Engineer: The target is a PEP-utilising enzyme mobile domain-containing protein from Roizmanbacteria bacterium, possibly just one domain of it: MAIILKGTPASLGVATGKVKILHNPSEIHKVNKGDILVTEMTDPLYMHAIRKAGGIITNIGGVLCHAAIVAREFKIPCIVGTINATTVLKDEQLVSMDATKGEIQDG

The starting nanobody, numbered sequentially along its chain, is: QVQLQESGGGLVQAGGSLRLSCAASGSIPSDAVLGWYRQAPGKQREFVAISHGTRAAYAGSVKGRFTISRDNAKNTVYLQMNSLEPEDTAVYYCNVLTLRNDYWGQGTQVTVSA

This is the structural model for those sequences.
Amino acid sequence: MAIILKGTPASLGVATGKVKILHNPSEIHKVNKGDILVTEMTDPLYMHAIRKAGGIITNIGGVLCHAAIVAREFKIPCIVGTINATTVLKDEQLVSMDATKGEIQDG
Amino acid sequence: QVQLQESGGGLVQAGGSLRLSCAASGSIPSDAVLGWYRQAPGKQREFVAISHGTRAAYAGSVKGRFTISRDNAKNTVYLQMNSLEPEDTAVYYCNVLTLRNDYWGQGTQVTVSA
């Protein structure tokens, strides 16, 4: 079994869902309930997408970044600092994330 | 509890302009996410504009014709709509999103005649 990405655990838990890659805030309504939100970083303009997400993955950020803070508040599994999640993952890809270990697997 | 009331809607000819206002009954936090959404008859509510601080994002269909803004002194959110088209006909809803709460107005009708 292959780990396809690693990052920093930011909000504990596991999630399985479809990847939705957001490149800018105009795309926030692409995310459906339970989807895995994948983006470079988040800020308050992403909040409507964050509230629906089943999991959050970011390229940059640490445990005090916006994504990490809001994910813990909403108890959404979150992995930050993956470097290149937005280029490694594809829209609609089914992934499992283990935010306790900071690991992401295909399927 | 924040209550939102939109105003400024009405009938306008294609190519015209309107400015929608959204008055809040309570203070809008400076870190709130402000938004405008719209719903045409028989369709789902769709995203129009959002802002936070100095940043904003817009639906592609409004192509730089619309501008979201706020006036902190008046506790009011605006949507400036220029170069209106019949396809912009809808009920427009104001939205204020905080960390804890998602507030919506009752809507104001905008009708753009050919």

How does it sit?

Analyst: Nothing here has been made or tested, so all structures and outcomes are computed. The binder covers a mostly helical patch. Its Val33 in CDR1 and Ile50, His52 and Arg55 in CDR2 gather around target Pro44 and Leu45, with Arg55 also salt-bridging to Asp43. Binder Phe47 and Ala57 reach the target loop carrying Pro25 and Ser26. In CDR3, Asn95, Leu97, Leu99 and Arg100 meet the target's helices at Met47, His48, Arg51, Glu73 and Phe74.

Engineer: Binder Leu99 rests against target Glu73 and Phe74. What affinity change is expected for L99T?

Analyst: None to speak of in the prediction. Threonine only grazes target Arg51, Glu73 and Phe74, and binder Arg100 loses its salt bridge to Glu73, so neither contact seems essential here. The starting design remains the running best.

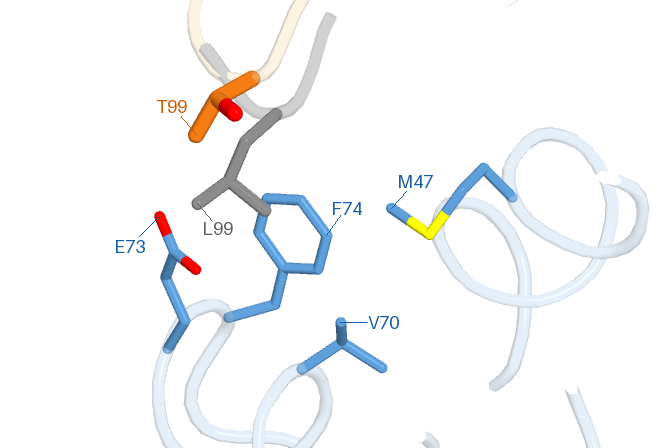
L99T, with the old side chain in gray, the new in orange, and target Met47, Val70, Glu73 and Phe74 in blue. The close-ups each come from a single predicted structure, whose polar contacts are dashed; a bond that most other predictions lack is treated as absent in the text.

Engineer: Binder Val33 lies against target Pro44. How should V33A rank against the running best?

Analyst: Below it in predicted binding. Alanine hardly reaches Pro44, so removing two methyl groups probably leaves a gap in the hydrophobic packing.

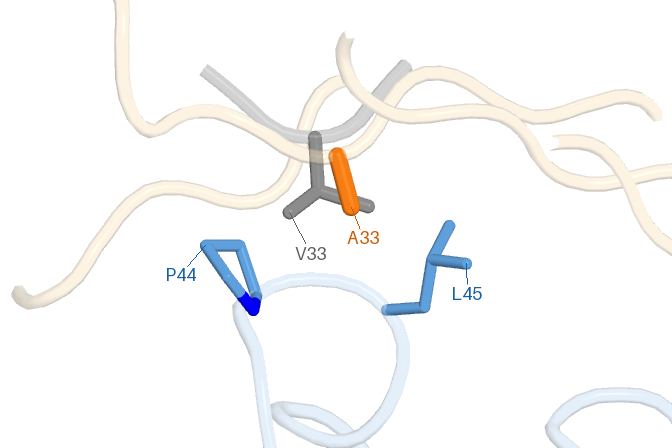
V33A beside target Pro44 and Leu45.

Engineer: Binder Asn95 hydrogen-bonds to target His48. Does the nanobody bind better with N95H?

Analyst: No, it is predicted to bind about the same, so Asn95 stays. Histidine makes no lasting target contact, which suggests that the hydrogen bond contributes little.

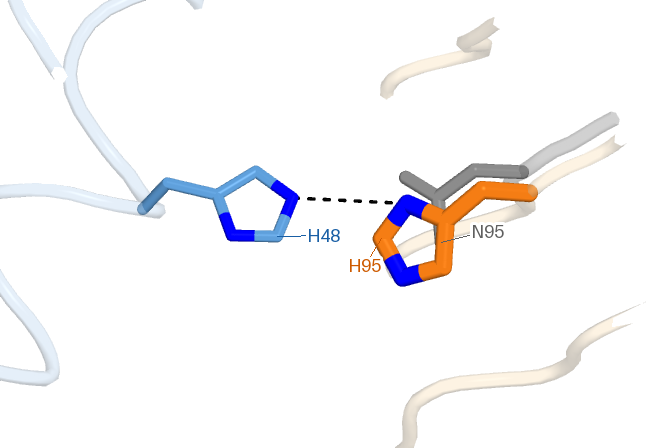
N95H near target His48.

Engineer: Binder Ile50 and Arg55 both touch target Leu45, and Arg55 pairs with Asp43. Do I50F and R55Y together improve binding?

Analyst: No, predicted binding is far worse, and the variant has no reliable placement on the target. Crowding around Leu45 and the loss of a positive charge are both plausible causes, but this pair can't separate them.

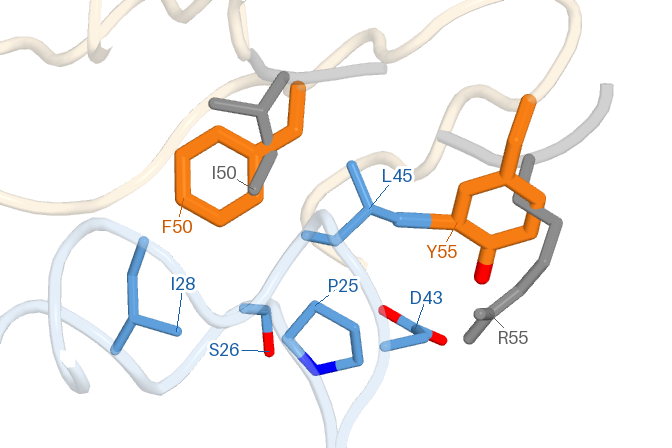
I50F and R55Y with target Pro25, Ser26, Ile28, Asp43 and Leu45.

Engineer: Tell me whether V33F, replacing the binder valine against target Pro44, affects binding.

Analyst: It seems to: modelled binding weakens sharply, and no dependable pose emerges. Since alanine also does worse, the space probably suits something of valine's size.

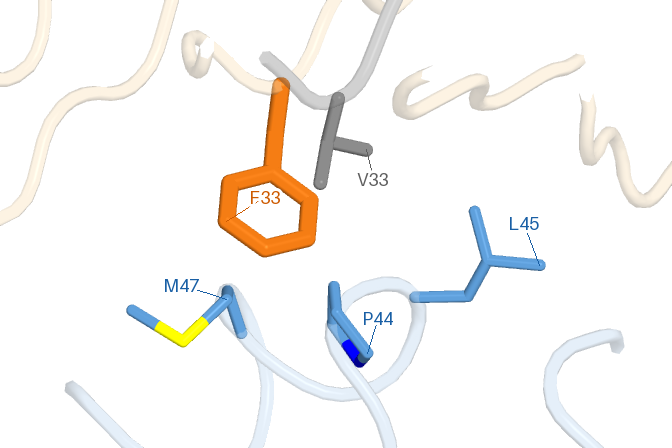
V33F with target Pro44, Leu45 and Met47.

Engineer: What affinity change is expected for N95Y, which replaces the binder's hydrogen-bond partner for target His48?

Analyst: A large predicted decrease, with the binder's position left uncertain. Histidine is tolerated here, so tyrosine's greater bulk is a likelier cause than the missing bond.

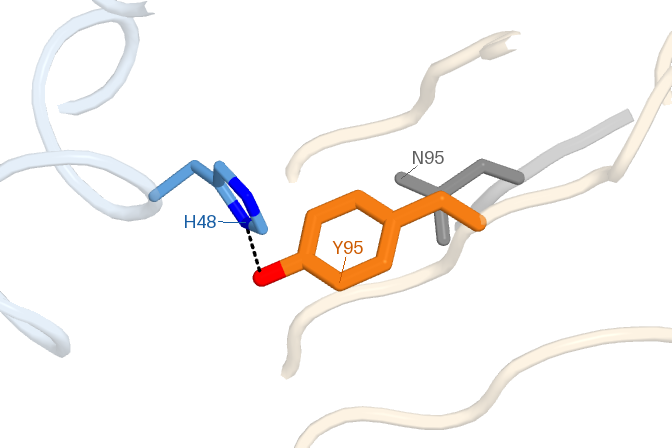
N95Y near target His48.

Engineer: Binder Ile50 leans on target Leu45, while Ser51 only brushes it. How should I50V with S51V rank?

Analyst: Above the running best in the prediction, so both substitutions carry forward. Val50 still leans on Leu45 and Val51 still brushes it. Elsewhere, binder Val33 gains target Met47, and binder Leu99 gains Met47 and Val70. The nanobody may settle more snugly, though neither substitution can be credited alone.

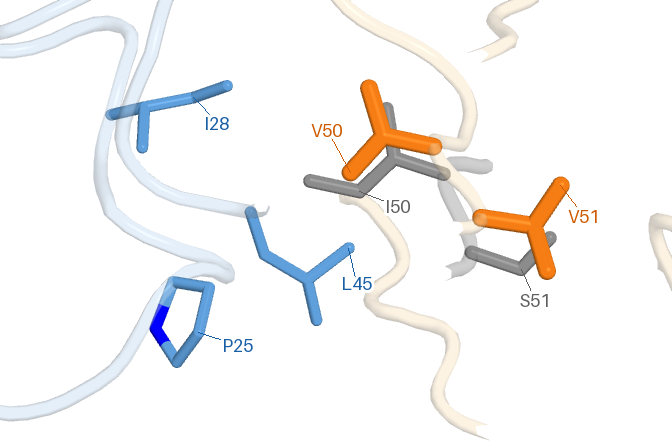
I50V and S51V with target Pro25, Ile28 and Leu45.

Engineer: Binder Val33 now contacts target Pro44 and Met47. Does this design bind better with V33F?

Analyst: No, it is predicted to bind far worse, again without a trustworthy pose. The CDR2 changes apparently make no room for the ring.

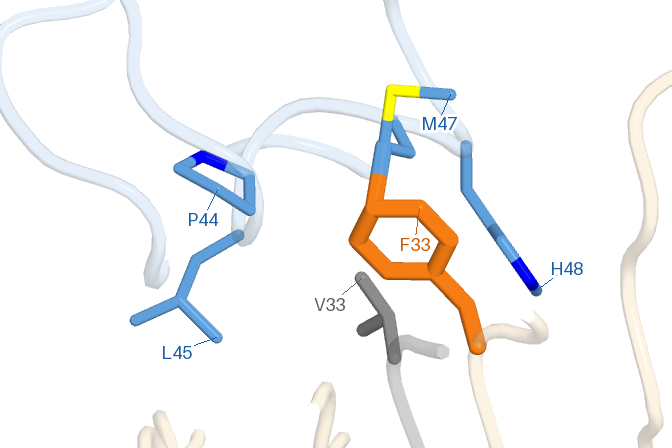
V33F with target Pro44, Leu45, Met47 and His48.

Engineer: Binder Thr98 makes only glancing contact with target Met47. Does T98S improve binding?

Analyst: Yes, predicted binding goes up, and this becomes the running best. Serine merely skims target Met47 and Phe74, so its own contacts don't explain the gain. Binder Val33 picks up target Leu45, and framework Tyr37 forms a hydrogen bond to target His48, although binder Leu99 leaves Met47. Dropping the methyl may let CDR3 shift a little.

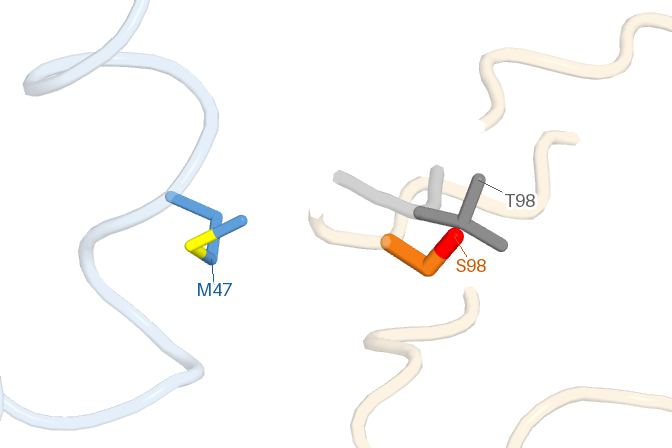
T98S beside target Met47.

Engineer: Binder Asn95 still hydrogen-bonds to target His48. Tell me whether N95F affects binding.

Analyst: It seems to: computed binding falls steeply, and no clear docking arrangement emerges. Phenylalanine behaves like tyrosine, pointing to the large ring as the problem, with or without a hydroxyl.

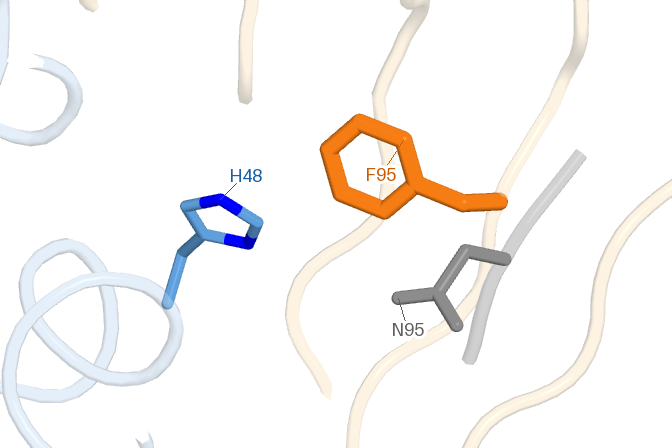
N95F near target His48.

Engineer: Binder Arg55 salt-bridges to target Asp43 and lies along Leu45. What affinity change is expected for R55Y alone?

Analyst: A predicted decrease. Tyrosine loses the salt bridge and scarcely meets Leu45. Arginine probably suits this spot because it offers both a charged tip for the aspartate and a long stem for the leucine.

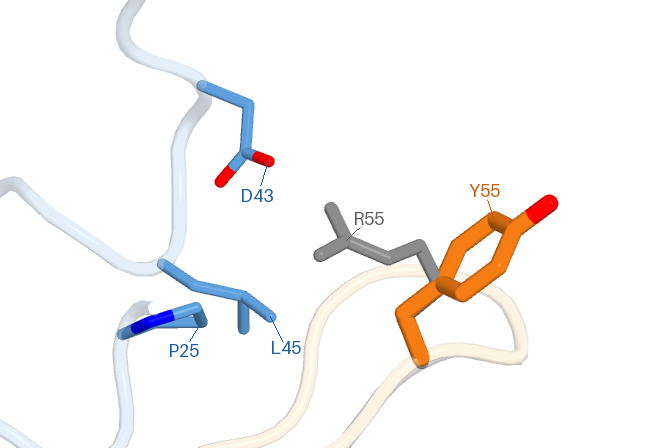
R55Y with target Pro25, Asp43 and Leu45.

Engineer: Binder His52 sits against target Pro44, near Arg55's contacts with Asp43 and Leu45. How should H52Q with R55K rank?

Analyst: Below the running best in modelled binding. Glutamine keeps the Pro44 contact, but lysine only grazes Asp43 and Leu45, and binder Val33 loses Leu45. Positive charge alone may not replace arginine's reach and broad tip, though H52Q could share the blame.

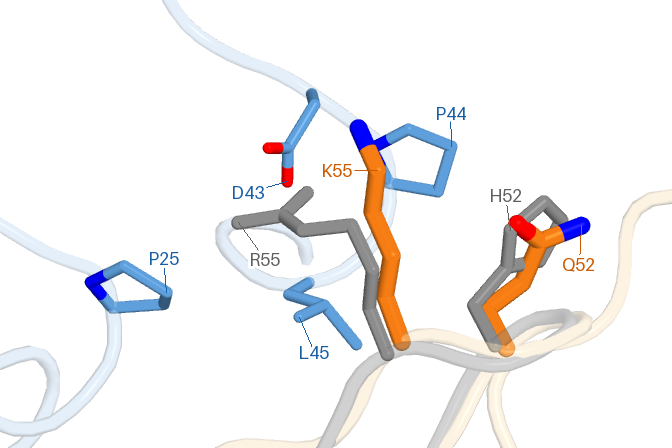
H52Q and R55K with target Pro25, Asp43, Pro44 and Leu45.

Engineer: Binder Asp31 lightly touches target Pro44, and Leu97 nestles against Met47, His48 and Arg51. Is binding better with D31S and L97Y?

Analyst: No, the prediction is far worse. Ser31 has no stable target contact, while Tyr97 keeps all three of leucine's partners. Binder Val33 loses target Met47, and binder Arg100 loses its salt bridge to Glu73. The larger ring may displace its neighbours, but D31S could also contribute.

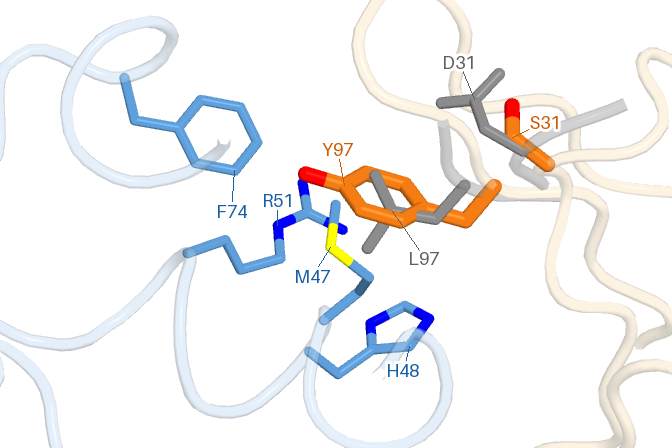
L97Y and D31S with target Met47, His48, Arg51 and Phe74.

Engineer: Does L97I, at that same binder leucine against target Met47, His48 and Arg51, improve binding?

Analyst: No, it is predicted to bind worse. Isoleucine keeps Met47 and His48 but misses Arg51. Binder Asn95 gains packing against His48, yet Tyr37 loses its hydrogen bond there, and Val33 loses target Leu45 and Met47. The two side chains are the same size, so shape probably matters: isoleucine branches closer to the backbone.

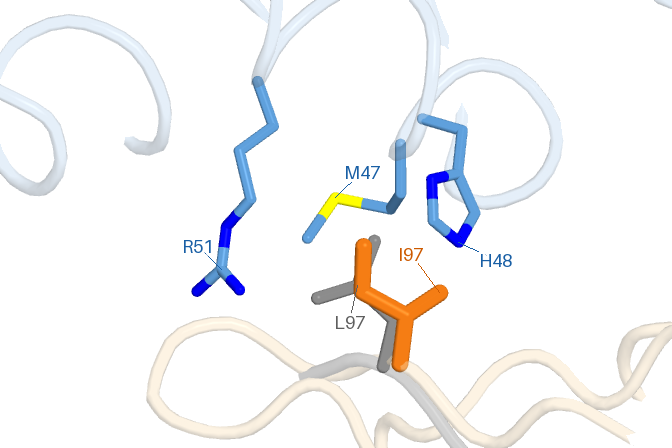
L97I with target Met47, His48 and Arg51.

Engineer: Binder Val33 contacts target Pro44, Leu45 and Met47, and binder Ala57 contacts Pro25. Tell me whether V33F with A57S affects binding.

Analyst: It seems to: predicted binding is much weaker, with no convincing pose. V33F has that effect alone in earlier designs, so this says little about A57S.

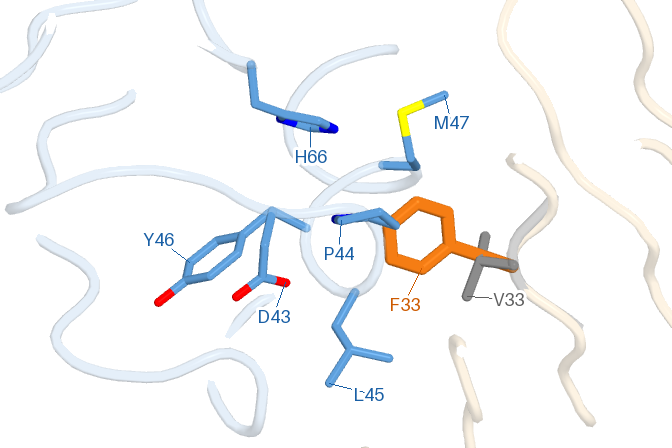
V33F, with the variant laid onto the earlier design's pose, near target Asp43, Pro44, Leu45, Tyr46, Met47 and His66.

Engineer: Binder Val50 meets target Leu45, and binder Asp102 both packs against and salt-bridges to target Arg51. What affinity change is expected for V50I with D102S?

Analyst: A large predicted decrease. Ile50 still meets Leu45, but Ser102 holds no target contact. Binder Ala57 gains target Ser26, while binder Val33 loses Met47 and binder Phe47 loses Ile28. The broken charge pair is a plausible cause, but restoring isoleucine may also undo the earlier gain.

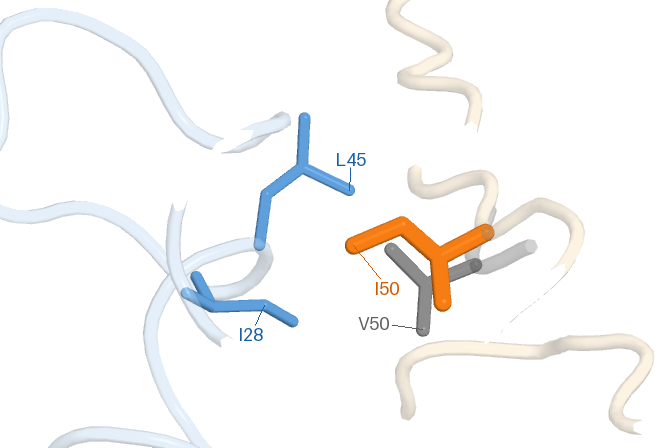
V50I with target Ile28 and Leu45.

Engineer: Which design comes out best overall?

Analyst: The one carrying I50V, S51V and T98S. It ranks far above the start in predicted binding, with a confidently modelled interface.

Its sequence is: QVQLQESGGGLVQAGGSLRLSCAASGSIPSDAVLGWYRQAPGKQREFVAVVHGTRAAYAGSVKGRFTISRDNAKNTVYLQMNSLEPEDTAVYYCNVLSLRNDYWGQGTQVTVSA

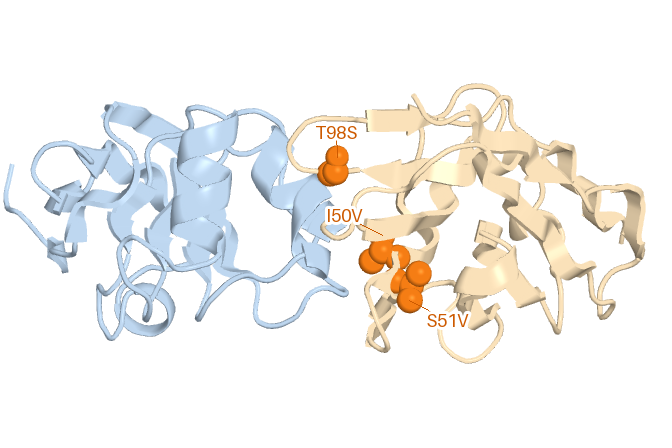
The final complex, with the target in pale blue, the binder in pale orange and side chains that differ from the start as orange spheres.

Engineer: So what does this target want from a binder?

Analyst: The predictions favor closely fitted aliphatic side chains over target Pro44, Leu45, Met47 and His48. That means valine at binder position 33 and leucine at 97, with valines at 50 and 51 supported as a pair, and a small serine at 98.

Around that core, they favor complementary charges: binder Arg55 for target Asp43 and, less certainly, binder Asp102 for target Arg51. Binder Tyr37, Asn95 and Trp104 surround target His48, His52 covers Pro44, and Phe47, Ala57 and the backbone of Tyr58 hold the edge at target Pro25, Ser26 and Ile28. Binder Leu99 and Arg100's salt bridge to target Glu73 seem more forgiving, at least in the starting design.

Above all, the predictions argue against phenylalanine at binder position 33 and phenylalanine or tyrosine at 95. They also disfavor shrinking Val33 to alanine, changing Leu97 to isoleucine and trading Arg55 for tyrosine.